Student: The target is a DUF2442 domain-containing protein from Bacillota, and the binder is a nanobody.

Target sequence: MVQIKEVIPQEDYLLEVILNNGSSISLNMKSRLNTVRFRMLADQEFFRKVTSDGRFVSWGDEVEISVSEVFQLAQK

Starting nanobody: QWQLVESGGGLVQAGGSLRLSCTASGFTLSSNAMAWYRQTAGNEREWVAFINKSGSTTYAKSVKGRFTISRDNAKNTVYLQMNSLKPEDTAVYYCATDLPGRSFDSDTTYWGQGTPVTVSS

Predicted complex (target, then binder):
């Protein structure tokens, strides 16, 4: 099963997601910031506090993206 | 037909309290993140409070400690309890959610029509 090795917040609401198979995915979260689910990420200080447990990308208890959703977001 | 209807706004003296309600019809709130926003004339809507589908909550710094968001899934309703109100809290208050099933589309946010709150000094 593919897992997240590391998440790196970058400028302009880009998020680099490094997978345990050596691949990386660049997510552009900027276009999602006007949804209720992701609006809180518009605060850059909060956006930069991203973490992962291998199965999810998380910002505190409030915002969470699964590995499956990372792939879905990347295809847009 | 999907609707969000806010209620509970009105005129209140500074230091007072109001409880706003946001009731959904046509869809189920328990599967969705919900938020309250507010808007004053000439300004963009300002985020106020957020509750995710697991019940975790977060607040804007300007309201933390004074406002509480909560959800009653049996009534398909989200509340905003507003205490220790200040004239700066005067605004039209809106509830919002993303459309069921897809939050990745930037056009999918549902808004209520708003409930006005006026706090007099």
């Amino acid at each position: 099963m593919v897992q997240i090795k590391e998440v790196i917040p970058q400028e302009d609401y880009l998020l680099e997601v490094i997978l345990n198979n050596g691949s990386s995915i660049s997510l552009n979260m900027k276009s999602r910031l006007n949804t209720v689910r992701f609006r809180m990420l518009a605060d850059q200080e909060f956006f930069r506090k991203v973490t992962s447990d291998g199965r999810f990308v998380s910002w505190g208890d409030e915002v969470e993206i699964s590995v499956s959703e990372v792939f879905q977001l990347a295809q847009k | 037909q999907w609707q969000l209807v806010e209620s509970g706004g009105g005129l209140v003296q500074a230091g007072g309290s109001l409880r706003l309600s946001c009731t959904a019809s046509g869809f189920t709130l328990s599967s969705n993140a919900m938020a309250w926003y507010r808007q004053t004339a000439g300004n963009e809507r300002e985020w106020v409070a957020f509750i995710n589908k697991s019940g975790s909550t977060t607040y804007a710094k300007s309201v933390k400690g004074r406002f509480t968001i909560s959800r009653d899934n049996a009534k398909n309703t989200v509340y905003l309890q507003m205490n220790s109100l200040k004239p700066e809290d005067t605004a039209v208050y809106y509830c919002a959610t993303d459309l069921p099933g897809r939050s990745f589309d930037s056009d999918t946010t549902y808004w209520g029509q708003g409930t006005p709150v006026t706090v007099s000094s």

What is the site like?

Tutor: It spans the target's helical residues V36, R37, R39, M40 and E69, strand residues E62, V63 and E64, and loop residues N34, T35, D61 and K76. Numbering is sequential along each chain, not by an antibody scheme. All structures and binding effects here are computed predictions, not laboratory measurements. Each variant is made from the best design so far, the baseline. We begin with the starting nanobody, which has no reliable placement on the target.

Student: What does A96G do in the binder's CDR3 loop?

Tutor: It scores below the baseline. Glycine removes a methyl group and frees the backbone, but neither design docks convincingly, so contacts cannot explain the result.

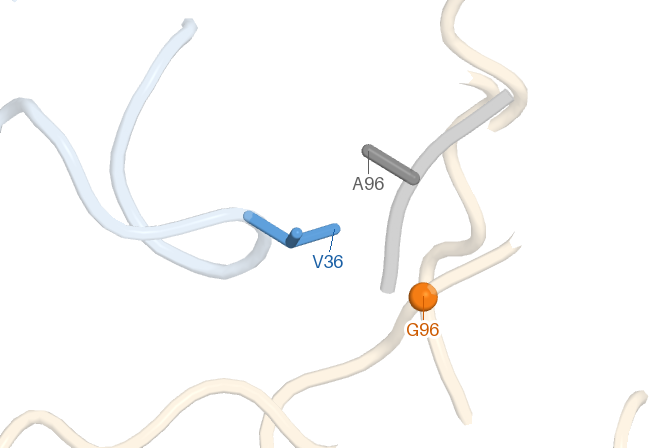
A96G beside target V36, with the old side chain in gray, the new in orange and target residues in blue. Only one of the repeated predictions is pictured each time, with dashes for its possible hydrogen bonds; a bond that most other predictions lack is treated as absent in the text.

Student: And D98I, in the same loop?

Tutor: That is a predicted loss too. A carboxylate gives way to a branched hydrocarbon, again without a dependable model of the interface to say why it matters.

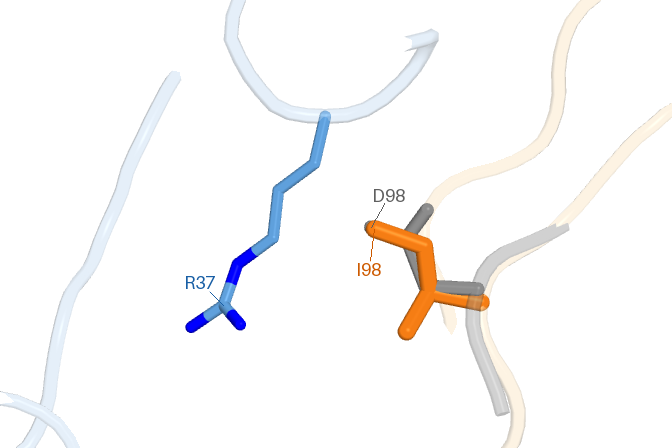
D98I near target R37, with the old binder laid onto the new pose.

Student: What about N52D+S106G, in CDR2 and CDR3?

Tutor: The pair scores below the starting design, which remains the baseline. One substitution adds negative charge and the other flexibility, but the docking stays uncertain and their effects cannot be separated.

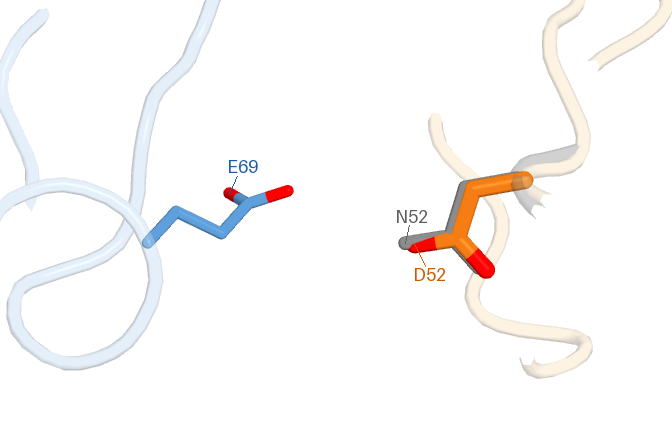
N52D with target E69.

Student: How does S54R in CDR2 fare?

Tutor: It brings a predicted gain and becomes the baseline. The nanobody now has a well-defined position, in which its R54 forms a salt bridge with target E64 and hydrogen-bonds to the backbone of target D61. Arginine's length and positive charge probably let it engage this acidic stretch in a way serine cannot.

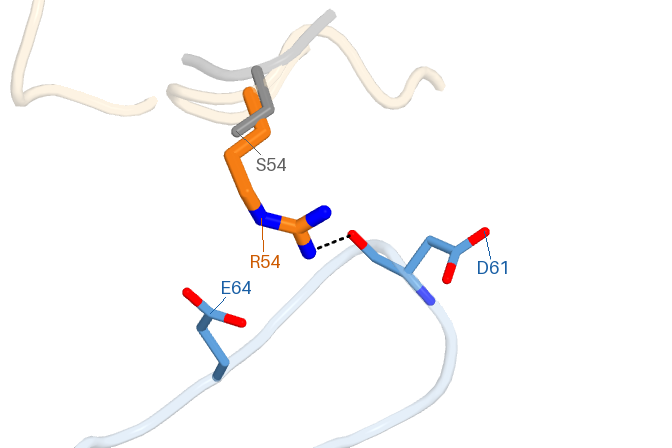
S54R with target D61 and E64.

Student: With R54 in place, what comes of A33I+D98L?

Tutor: A large predicted loss. In the baseline, A33 in CDR1 grazes target V36 and R37, while binder D98 rests against target T35 and V36 and hydrogen-bonds to the backbone of V36 and R37. The variant has no clear placement. Leucine's side chain cannot make those bonds, and isoleucine may crowd its neighbors, so either could be responsible.

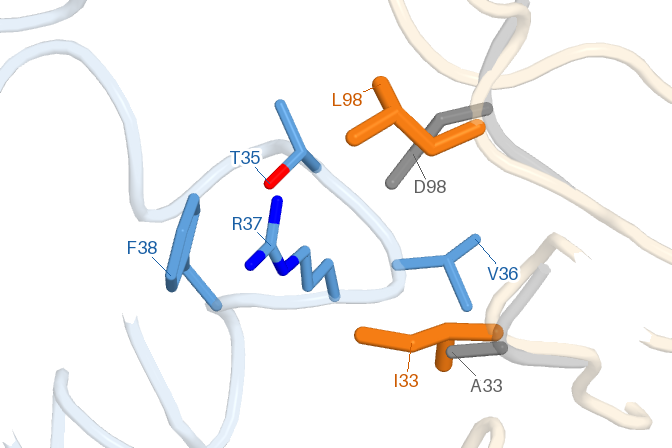
A33I+D98L with target T35, V36, R37 and F38, the variant laid onto the earlier pose.

Student: What does S103D+F104P do to CDR3?

Tutor: It scores about level, and the baseline stays. Binder position 103 has no lasting contact before or after. Binder F104 lies against target F38, E69, Q72 and L73, and proline gives all that up. The ring may contribute less than its contacts suggest.

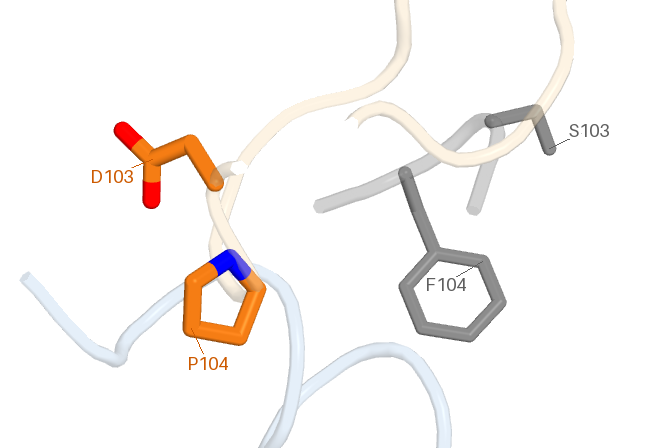
S103D+F104P, with the old binder laid onto the new pose and no target residue close enough to draw.

Student: And R54S+F104G?

Tutor: This variant falls below the baseline. It removes both the arginine that pairs with target E64 and the CDR3 ring, and the docking becomes uncertain again. Since R54 helps on its own, its reversal is the likelier cause.

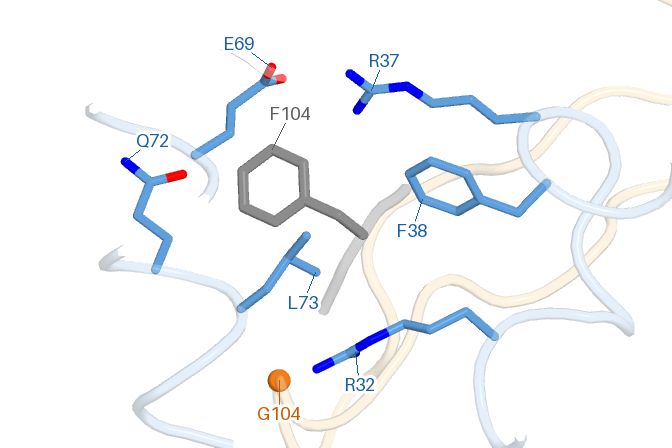
F104G with target R32, R37, F38, E69, Q72 and L73, the variant laid onto the earlier pose.

Student: What happens with A96Y+D98W?

Tutor: It scores far below the baseline. Binder A96 only brushes target V36, and binder D98 bonds to the backbone there. With two bulky aromatics, no convincing complex emerges. Crowding, loss of the aspartate's hydrogen bonds, or both could account for that.

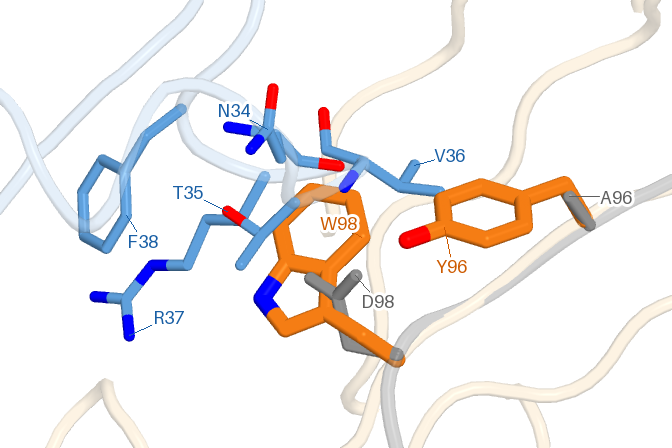
A96Y+D98W with target N34 through F38, the variant laid onto the earlier pose.

Student: How about N52I alone?

Tutor: The predicted loss is large. Binder N52 sits against target E62 and hydrogen-bonds to the backbone of D61 and E62, whereas the variant has no settled position. Isoleucine is similar in size but lacks the amide, which suggests that those bonds help hold CDR2 against the target's strand.

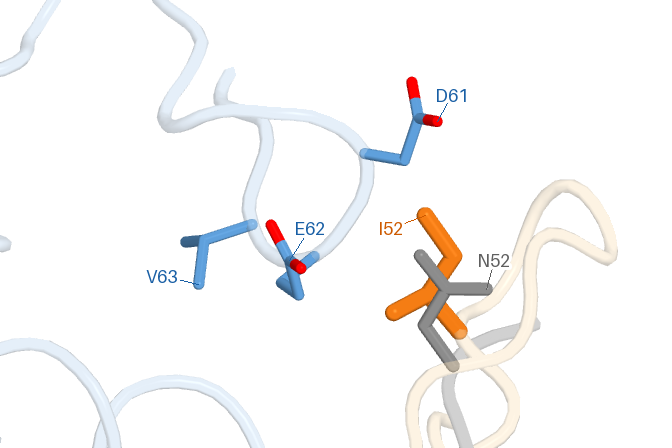
N52I with target D61, E62 and V63.

Student: What about D98T+F104P?

Tutor: It lands far below the baseline, and its placement is unreliable. F104P is tolerated alongside S103D, so suspicion falls on D98T. Threonine is polar, but its hydroxyl probably cannot replace a carboxylate at the backbone of target V36 and R37.

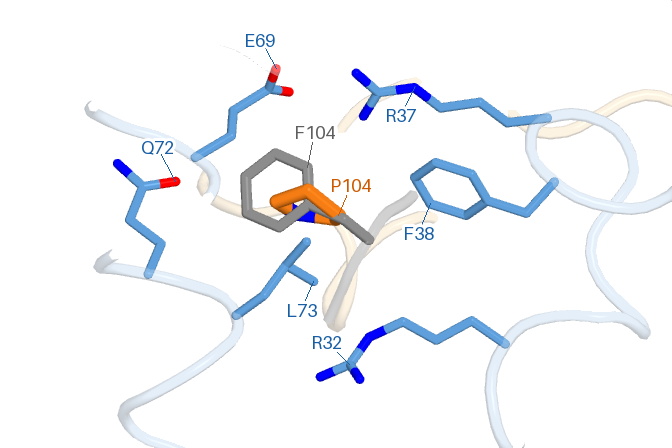
F104P with target R32, R37, F38, E69, Q72 and L73.

Student: And F50V+R54H+T97L?

Tutor: That gives a predicted loss. In the baseline, F50 in CDR2 covers target V36 and M40, binder R54 pairs with target E64, and T97 in CDR3 skims target V36. Valine offers less surface and histidine is mostly uncharged, but the variant has no trustworthy docking, and no substitution can be singled out.

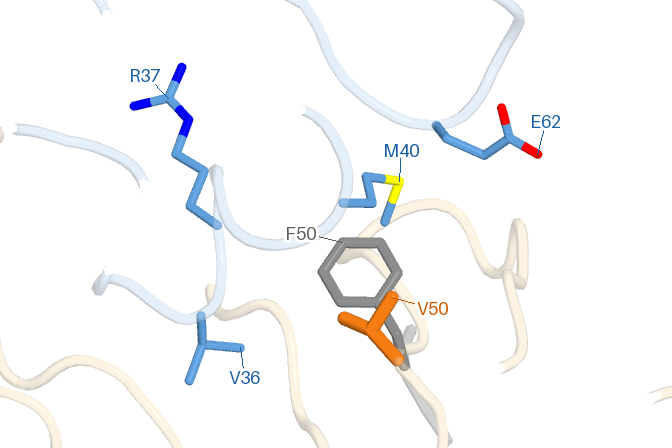
F50V with target V36, R37, M40 and E62.

Student: What is the result of A33V+N52L+S103D+D105K?

Tutor: A large predicted loss, with no clear binding arrangement. Beforehand, binder A33 lightly touches target V36 and R37, binder D105 grazes target R32 and Q72, and binder S103 has no stable partner. Losing the backbone bonds made by N52 would fit the N52I result, though the other substitutions may contribute.

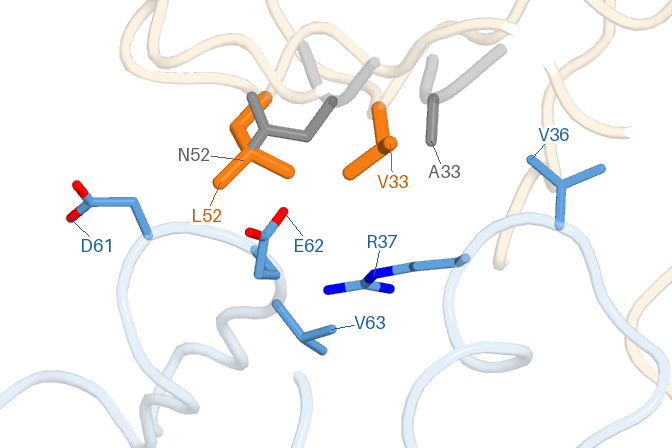
A33V+N52L with target V36, R37, D61, E62 and V63.

Student: How does F50Y+T57K+T109V compare?

Tutor: It scores above the baseline, and all three are carried forward. Binder Y50 keeps the ring against target V36 and M40 and adds a hydrogen bond to the backbone of target E62. Before and after, position 57 in CDR2 only brushes target E62, as 109 in CDR3 does target N34, T35 and V36. The new hydroxyl is a plausible explanation, though it is not isolated here.

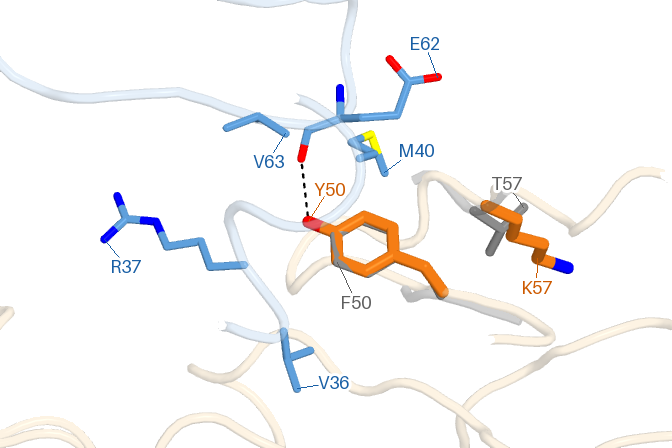
F50Y+T57K with target V36, R37, M40, E62 and V63.

Student: What about S31D+K53R+R102D+T108E?

Tutor: Together they give a predicted gain and form the new baseline. None of the old residues holds a consistent contact. Now R53 in CDR2 makes a salt bridge with target E69, and the backbone of binder F104 hydrogen-bonds to target R32. These may outweigh the like charges brought together, binder R53 near target R37 and CDR3's D102 near target E69. D31 in CDR1 and E108 in CDR3 find no regular partner.

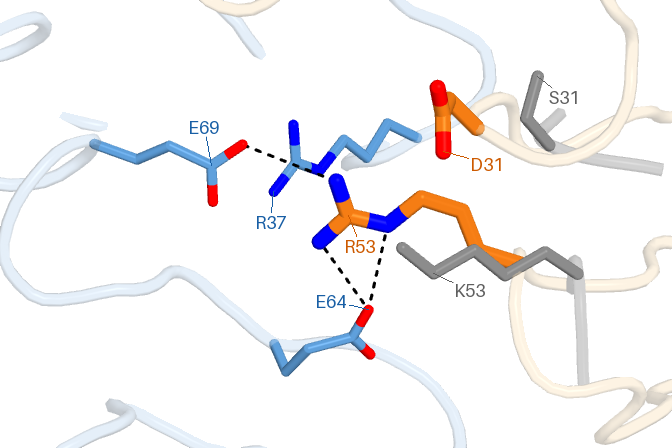
S31D+K53R with target R37, E64 and E69.

Student: And M34D+R54S?

Tutor: It scores below the baseline. Position 34 in CDR1 just reaches target V36 with either side chain. Binder R54 lies along target E64 and forms a salt bridge with it, whereas serine merely grazes target D61. The missing bridge probably matters, although aspartate at the usually inward-facing position 34 could also hurt.

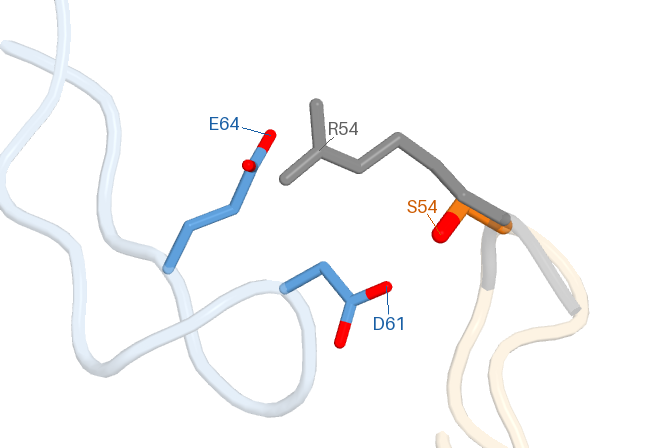
R54S with target D61 and E64.

Student: What does L29I+F104G do?

Tutor: It yields a predicted gain, and both are kept. Position 29 in CDR1 has no persistent contact either way. Binder F104 lies against target R32, F38, E69, Q72, L73 and K76, and glycine loses all this, along with the backbone bond to R32. A salt bridge from binder D105 to target K76 also goes, but so does the close approach of binder D102 to target E69. Relief of that repulsion might help, though the contacts do not readily explain the gain.

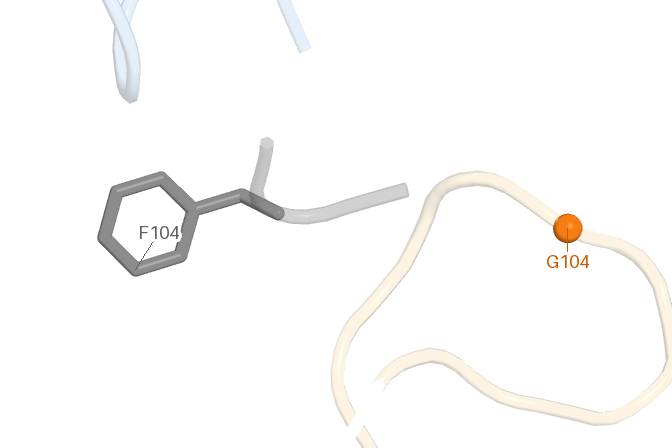
F104G, with the old binder laid onto the new pose and no target residue close enough to draw.

Student: How about Y50F+R54E?

Tutor: That scores far below the baseline. Binder F50 still covers target V36 and M40 but loses the bond to the E62 backbone, and binder E54 faces target E64 with like charge in place of a salt bridge. New contacts, a hydrogen bond from binder S56 to target D61 and a salt bridge from binder D105 to target K76, apparently cannot compensate.

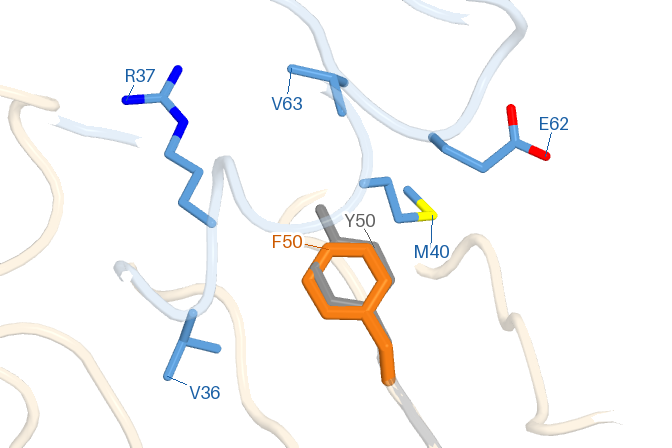
Y50F with target V36, R37, M40, E62 and V63.

Student: And A33S+Y50F+T58N+V109T?

Tutor: The result is a large predicted loss. Binder position 33 loosens against target R37, and binder F50 lacks the bond to the target's E62 backbone. Binder position 109 trades packing against target T35 and V36 for a hydrogen bond to the N34 backbone. In CDR2, position 58 stays against target M40 and adds a hydrogen bond to target E62, while R53 loses its bridge to target E69. The new bonds seem not to repay the losses, but the blame cannot be divided.

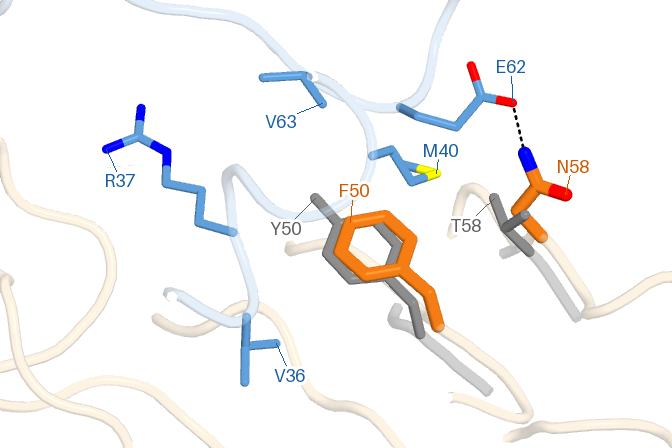
Y50F+T58N with target V36, R37, M40, E62 and V63.

Student: Which design is best overall?

Tutor: The one carrying L29I+S31D+F50Y+K53R+S54R+T57K+R102D+F104G+T108E+T109V. It scores far above the start, and its interface is predicted with confidence.

Final sequence: QWQLVESGGGLVQAGGSLRLSCTASGFTISDNAMAWYRQTAGNEREWVAYINRRGSKTYAKSVKGRFTISRDNAKNTVYLQMNSLKPEDTAVYYCATDLPGDSGDSDEVYWGQGTPVTVSS

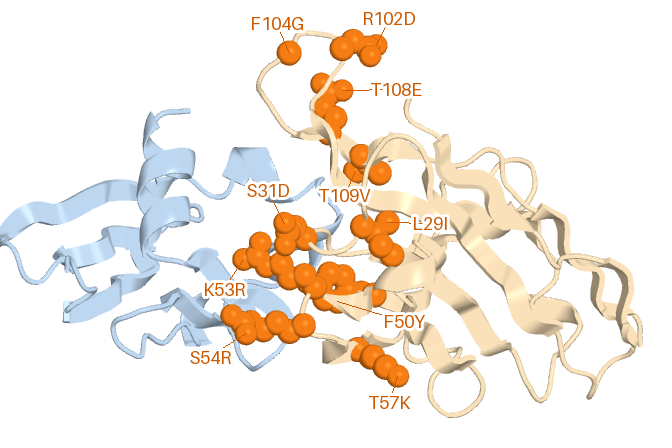
The whole final complex, with the target pale blue, the binder pale orange and side chains that differ from the start as orange spheres.

Student: So what does this target want from a binder?

Tutor: The predictions favor a CDR2 that matches the target's acidic side chains and exposed backbone. That means arginine at 54 for target E64, asparagine at 52 for the backbone of target D61 and E62, and tyrosine at 50 to cover target V36 and M40 while bonding to the E62 backbone. Arginine at 53 reaches target E69, though its support, like that for Y50, comes only from combined substitutions.

Around target T35, V36 and R37, they favor aspartate at binder position 98 for backbone hydrogen bonds, with the binder's small nonpolar A33, A35 and V109 packed nearby. Binder W47, S56, T58 and D105 complete the modelled interface at target R39, D61, M40 and K76, respectively, and a ring at binder position 104 appears dispensable.

They disfavor variants that replace the binder's N52 or D98, remove or reverse the charge at 54, drop the hydroxyl at 50, or add bulk at 33 or 96, although most of those changes appear only in combination with others.